# A nanobody on a helix and its flanking loops in a nucleotide hydrolase

The starting design was a nanobody of 122 residues, modelled against an oxidized purine nucleoside triphosphate hydrolase from Candidatus Kaiserbacteria. All structures and binding effects described here came from computation, not from measurement.

Target sequence: MQVTVCFLLREEKVCLAQKRRTYGIGLWNGYGGRVKDGEFVEACAIRETHEESSVHVSPDNLVKTAVVRIYRGGEFQYELHVFLARTWEGEPQESEEMGPPRWFRFNRLGALPLLDMFSDDLVWLPRALSGEKFEADAYLSLEGDATDRVVFRKATFR

Starting nanobody: QVQLQESGGGLVQAGGSLRLSCAVSGSTVSDLNMDWYRQAPGKQRELVASLLSIGATFYADSVKGRFTITRDNAKNTVYLQMNSLKPEDTAVYYCHAEPDRSKGKYYGVDYWGQGTQVTVSS

Predicted complex (target, then binder):
Amino acid sequence: MQVTVCFLLREEKVCLAQKRRTYGIGLWNGYGGRVKDGEFVEACAIRETHEESSVHVSPDNLVKTAVVRIYRGGEFQYELHVFLARTWEGEPQESEEMGPPRWFRFNRLGALPLLDMFSDDLVWLPRALSGEKFEADAYLSLEGDATDRVVFRKATFR
Amino acid sequence: QVQLQESGGGLVQAGGSLRLSCAVSGSTVSDLNMDWYRQAPGKQRELVASLLSIGATFYADSVKGRFTITRDNAKNTVYLQMNSLKPEDTAVYYCHAEPDRSKGKYYGVDYWGQGTQVTVSS
Repeated sequence: MQVTVCFLLREEKVCLAQKRRTYGIGLWNGYGGRVKDGEFVEACAIRETHEESSVHVSPDNLVKTAVVRIYRGGEFQYELHVFLARTWEGEPQESEEMGPPRWFRFNRLGALPLLDMFSDDLVWLPRALSGEKFEADAYLSLEGDATDRVVFRKATFR
Repeated sequence: QVQLQESGGGLVQAGGSLRLSCAVSGSTVSDLNMDWYRQAPGKQRELVASLLSIGATFYADSVKGRFTITRDNAKNTVYLQMNSLKPEDTAVYYCHAEPDRSKGKYYGVDYWGQGTQVTVSS
């Protein structure tokens, strides 16, 4: 299973919203969802961002920064494709799936709501938001509420 | 009820061109995320091209630069222009649609056409 997330960046802030549906209800995240069978990963990122926030990111403005493979209790769960965008059309708005958008500084320690995000985000998300490109394996607890280890690797995507 | 009707398939020599059409009824084409899939004998169905409701287009690497997806809102129709055709492009081509969820009406529903055969001879 493949999943996308897109983070909208404005200056030194990232746009996050609380999930209203599916896995991780109440947690802050970027915009994204499950890649449908046969769907292009980049198309999914743009489609989900539009459908969840009303924002249109052009393909030329979509930057892949990471691929994170998620494991729970040693069992593979999904592959997360992480994108950034600094230019888009429209203004983020809430939807049935994502709550009101809020802007968080990501270049200041303690400004991100990391304790109210997926536990693996504490480890890899700050590196991705700074513009580092990488691949990673994130090993979560069996319940998925804590992260035991993240192993970073050199990106093979471009 | 959304319905998709493909046309324009046929036999063509390698290096030739074809244009497939997908006529849409029951919805406005610009409210849909539109795709072309193909299935060759003995292979899995694969995505060839996508045109999101917002206008963004995407192509499989195997057809990039040769195929172009477009839509005509006045005719409520999506096209696949296929140029520089190769024998490897031989397949049944399917039009596919999903509603844009920002329009609020059709969660979890997708639509398929019946398919049109494209045969590229060497």

Numbering runs sequentially along each chain and follows no antibody scheme. The nanobody lay along the target helix that includes Glu42 through Glu52. Its framework residues Leu47 and Ala60 rested on the preceding loop, around target Phe40, while CDR2 covered the helix and reached target His56 and Pro59. CDR1 and CDR3 met a charged patch around target Arg47 and Glu51.

## The helix face and its charged patch

The first round put lysine in place of Ile54, a CDR2 residue that packed against target His50 and His56. Predicted binding was sharply reduced, and no reliable pose emerged. A flexible, charged side chain was probably a poor substitute for compact hydrocarbon against these rings.

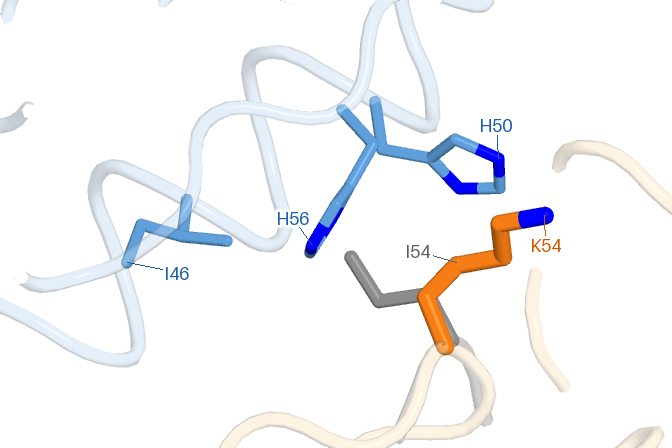
Lysine in place of Ile54 near target Ile46, His50 and His56, with the old side chain gray, the new one orange and target residues blue. In every panel, a dashed line is a polar contact in that particular model; some don't hold up in repeat predictions, and the text doesn't count them.

The second round combined tyrosine in place of Asn33 with valine in place of Leu52. Binder Asn33, in CDR1, had touched target Arg47 and hydrogen-bonded to Glu51; Leu52, in CDR2, had lain against target Ile46 and Arg47. The pair scored far below the starting design. The model could not place it confidently, and this round alone could not divide the blame.

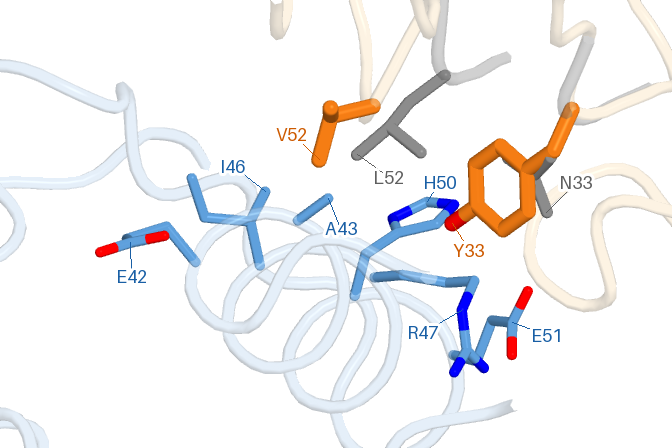
Tyrosine in place of Asn33 and valine in place of Leu52, overlaid on the earlier pose near target Ile46, Arg47 and Glu51.

Next came lysine in place of Tyr59 and proline in place of Arg101. Binder Tyr59, in CDR2, only grazed target Phe40, whereas Arg101, in CDR3, formed salt bridges with target Glu48, Glu51 and Glu97 and a backbone hydrogen bond to Glu51. The predicted effect was strongly negative, with no dependable pose. Proline has neither a positive charge nor a backbone NH, making it the likelier cause, though it was not tested alone.

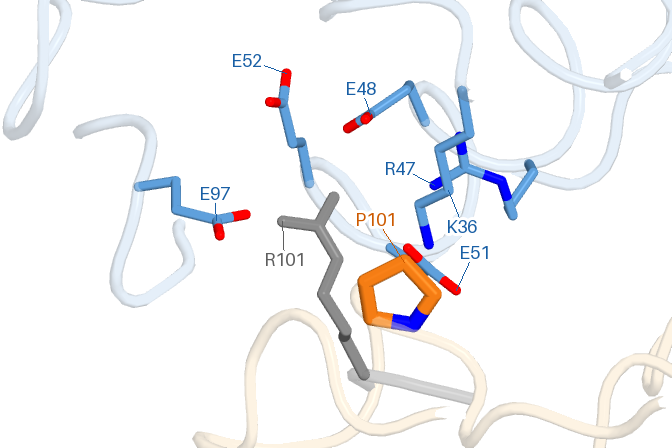
Proline in place of Arg101, overlaid on the earlier pose near target Glu48, Glu51 and Glu97.

Round four tried lysine in place of Ser102, a CDR3 residue that touched and hydrogen-bonded to target His50. This was predicted to impair binding severely. The binding mode became uncertain, perhaps because a long side chain did not fit where serine had sat.

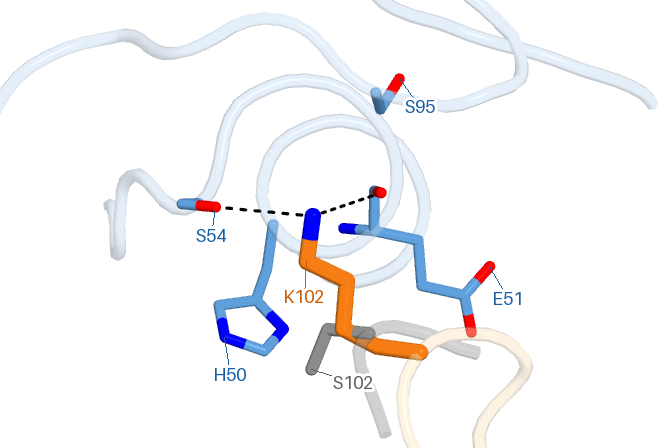
Lysine in place of Ser102 near target His50 and Glu51.

With tyrosine in place of Leu52, round five altered the binder's contact with target Ile46 and Arg47. The variant scored far below the current lead, still the starting design. No convincing complex formed in the model, suggesting too little room for an aromatic ring against the helix.

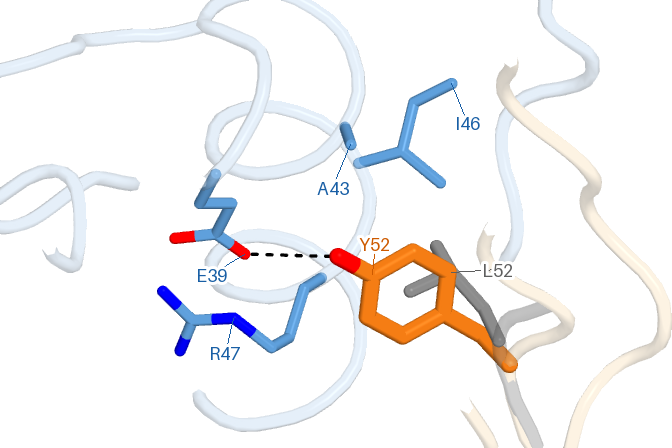
Tyrosine in place of Leu52 near target Ala43, Ile46 and Arg47.

Round six paired histidine in place of Asn33, the partner of target Arg47 and Glu51, with serine in place of Gly104, a CDR3 residue without steady target contact. Predicted binding was improved, and the variant became the current lead. His33 kept asparagine's contacts and Ser104 made no lasting ones, while binder Asp100 and Ser102 lost their hydrogen bonds to target His50. Histidine may have offered Arg47 a broader surface, or serine may have restrained the loop; the two were never separated.

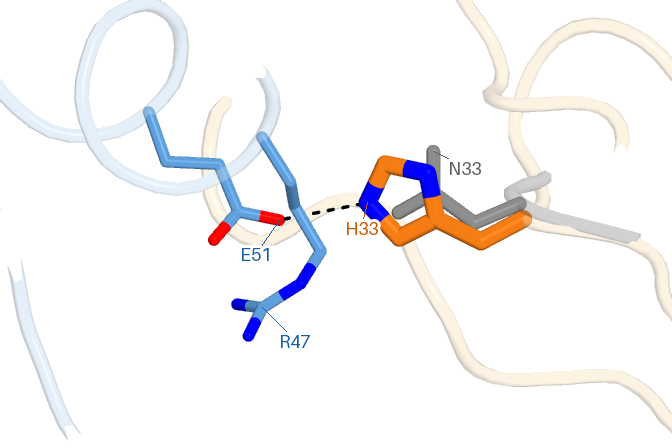
Histidine in place of Asn33 beside target Arg47 and Glu51.

## The Phe40 loop

Round seven placed threonine in place of Ser50, a CDR2 residue resting on target Phe40. The predicted effect was positive, and the replacement was carried forward. Thr50 touched the same ring, so its extra methyl group plausibly made an existing contact snugger.

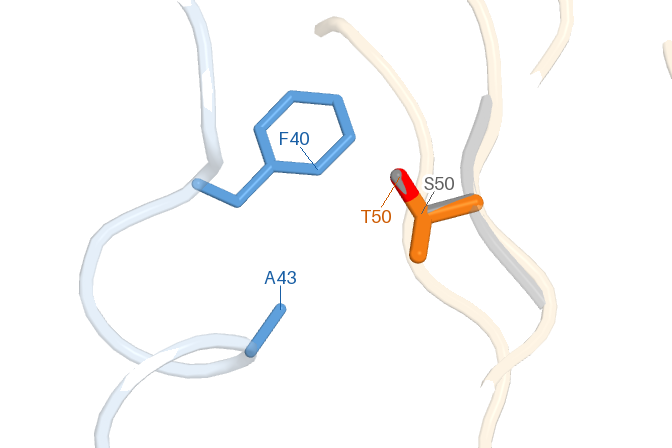
Threonine in place of Ser50 beside target Phe40 and Ala43.

## Around Glu51 and the histidines

Serine in place of Asp100, in round eight, removed a CDR3 negative charge that lay close to target Glu51. Predicted binding was greatly reduced. Ser100 hardly reached Glu51, and the contacts did not explain the loss, since relieving repulsion would ordinarily help. Aspartate may have supported the shape of CDR3.

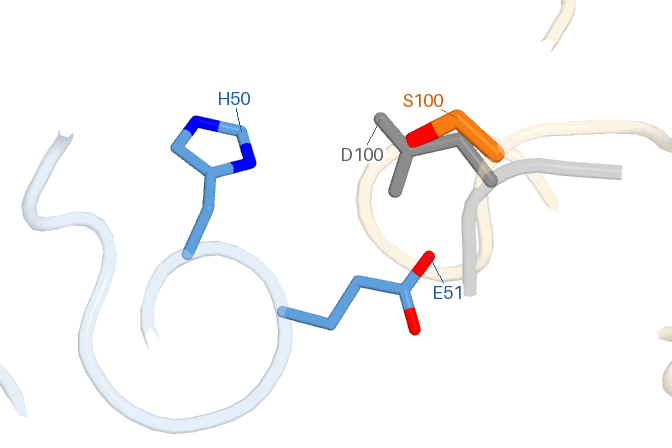
Serine in place of Asp100 near target His50 and Glu51.

Round nine joined leucine in place of Ile54, which lay on target His50 and His56, with serine in place of Asp100, the neighbour of target Glu51. The combination scored far below the current lead and yielded no trustworthy pose. Because Ser100 was damaging alone, leucine's own effect remained unknown.

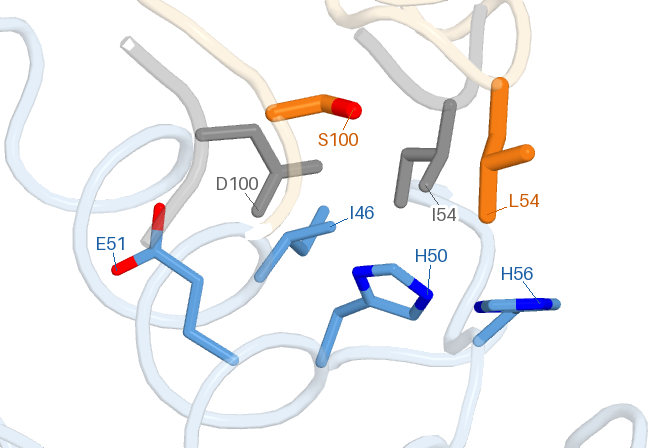
Leucine in place of Ile54 and serine in place of Asp100 near target His50, Glu51 and His56.

Round ten brought valine in place of Leu52 and tyrosine in place of Ile54, changing the side chains that covered target Ile46, Arg47, His50 and His56. Together they were predicted to impair binding heavily, and the pose was unresolved. Shrinking one residue while enlarging the other may have spoiled the fit along the helix.

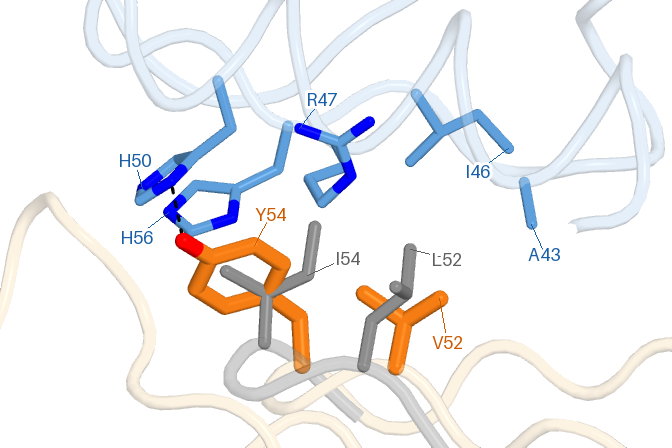
Valine in place of Leu52 and tyrosine in place of Ile54 near target Ile46, Arg47, His50 and His56.

## The Lys36 contact

Round eleven tested serine in place of Glu98, a CDR3 residue that packed against target Lys36 and formed a salt bridge with it. Predicted binding was essentially unchanged, and the current lead kept its glutamate. Ser98 hydrogen-bonded to the lysine, so a neutral polar partner apparently sufficed.

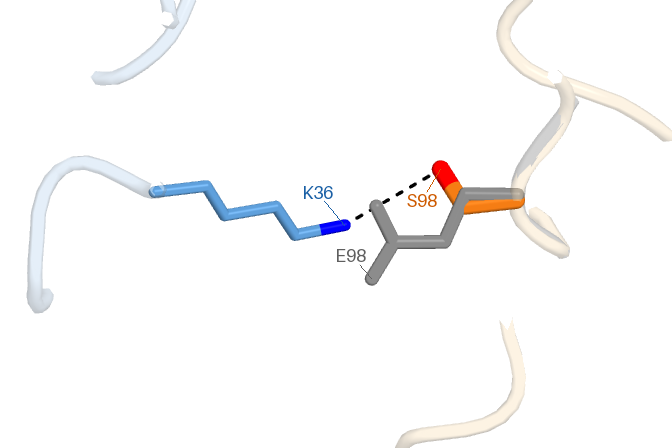
Serine in place of Glu98 beside target Lys36.

## CDR2 from Pro59 to Ile46

In round twelve, aspartate stood in place of Ala56, a binder residue that touched target Pro59. The variant scored above the current lead and succeeded it. Binder Asp56 retained the proline contact and added a hydrogen bond to target His56, the likely source of the gain.

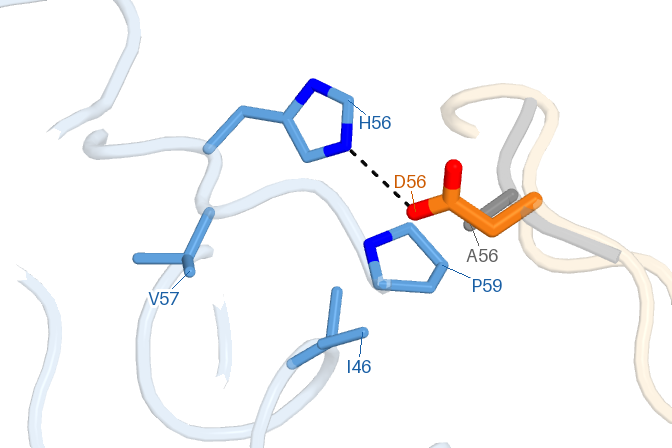
Aspartate in place of binder Ala56 near target His56 and Pro59.

Round thirteen examined valine in place of Leu52 by itself, at the contact with target Ile46 and Arg47. The predicted effect was large and negative. Val52 still met Arg47 but no longer reached Ile46, suggesting that leucine's length mattered. This replacement could also have accounted for much of the loss in rounds two and ten.

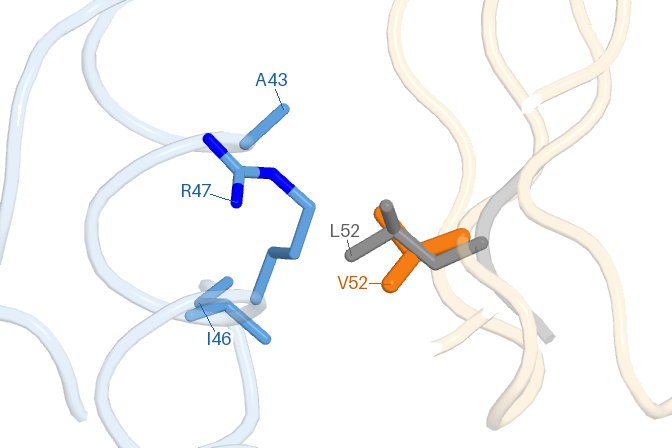
Valine in place of Leu52 near target Ile46 and Arg47.

Threonine in place of binder Asp56, in round fourteen, changed the residue that hydrogen-bonded to target His56 and touched Pro59. Predicted binding was reduced. Like alanine, threonine met the proline without bonding to the histidine, supporting the inference that this bond gave aspartate its advantage.

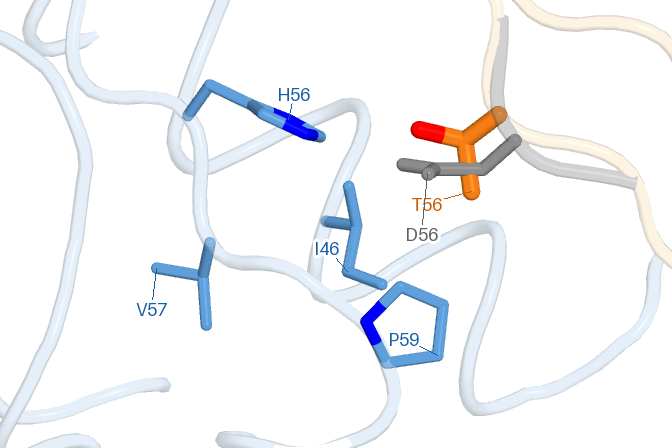
Threonine in place of binder Asp56 near target His56 and Pro59.

Round fifteen put arginine in place of Leu52, again over target Ile46 and Arg47. It scored far below the current lead, and no settled pose was found. Arginine would bring bulk and a positive charge beside target Arg47, probably a poor match for a site that favored a medium-sized hydrophobic group.

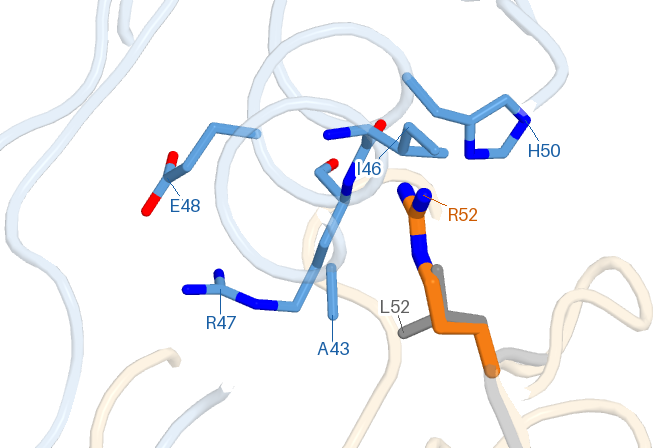
Arginine in place of Leu52, overlaid on the earlier pose near target Ile46 and Arg47.

## The whole interface

The best design came from round twelve and carried His33, Thr50, Asp56 and Ser104. Its predicted binding was greatly improved over the start. The interface was modelled with confidence and also included a hydrogen bond from binder Tyr107 to target Arg21.

Final nanobody: QVQLQESGGGLVQAGGSLRLSCAVSGSTVSDLHMDWYRQAPGKQRELVATLLSIGDTFYADSVKGRFTITRDNAKNTVYLQMNSLKPEDTAVYYCHAEPDRSKSKYYGVDYWGQGTQVTVSS

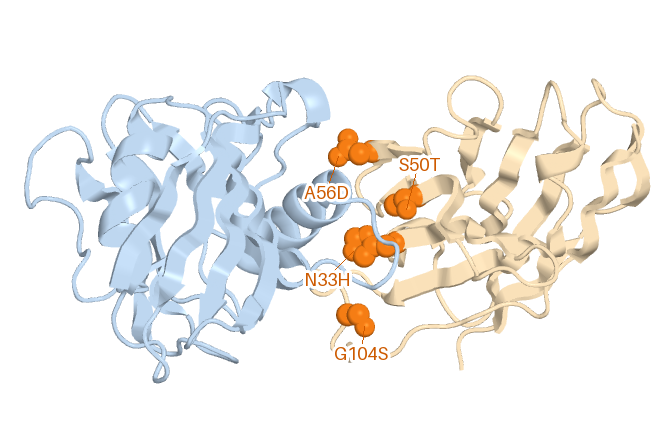
The final complex, with the target pale blue, the binder pale orange and side chains that differ from the start as orange spheres.

The predictions favored close hydrophobic packing along the target helix: binder Leu52 over Ile46 and Arg47, and Ile54 against His50 and His56. Binder Phe58 and Leu47, never varied, extended that cover across the Phe40 loop, where threonine suited position 50 better than serine.

Among the polar contacts, the predictions favored aspartate at binder position 56 to accept a hydrogen bond from target His56, and histidine at 33 facing Arg47 and Glu51, at least alongside Ser104. They also supported keeping Arg101 among the target's glutamates and Asp100 beside it, while position 98 tolerated either glutamate or serine. They argued against shortening, enlarging or charging position 52, placing lysine at 54 or 102, and trading Asp100 for serine merely because it lay near a like charge.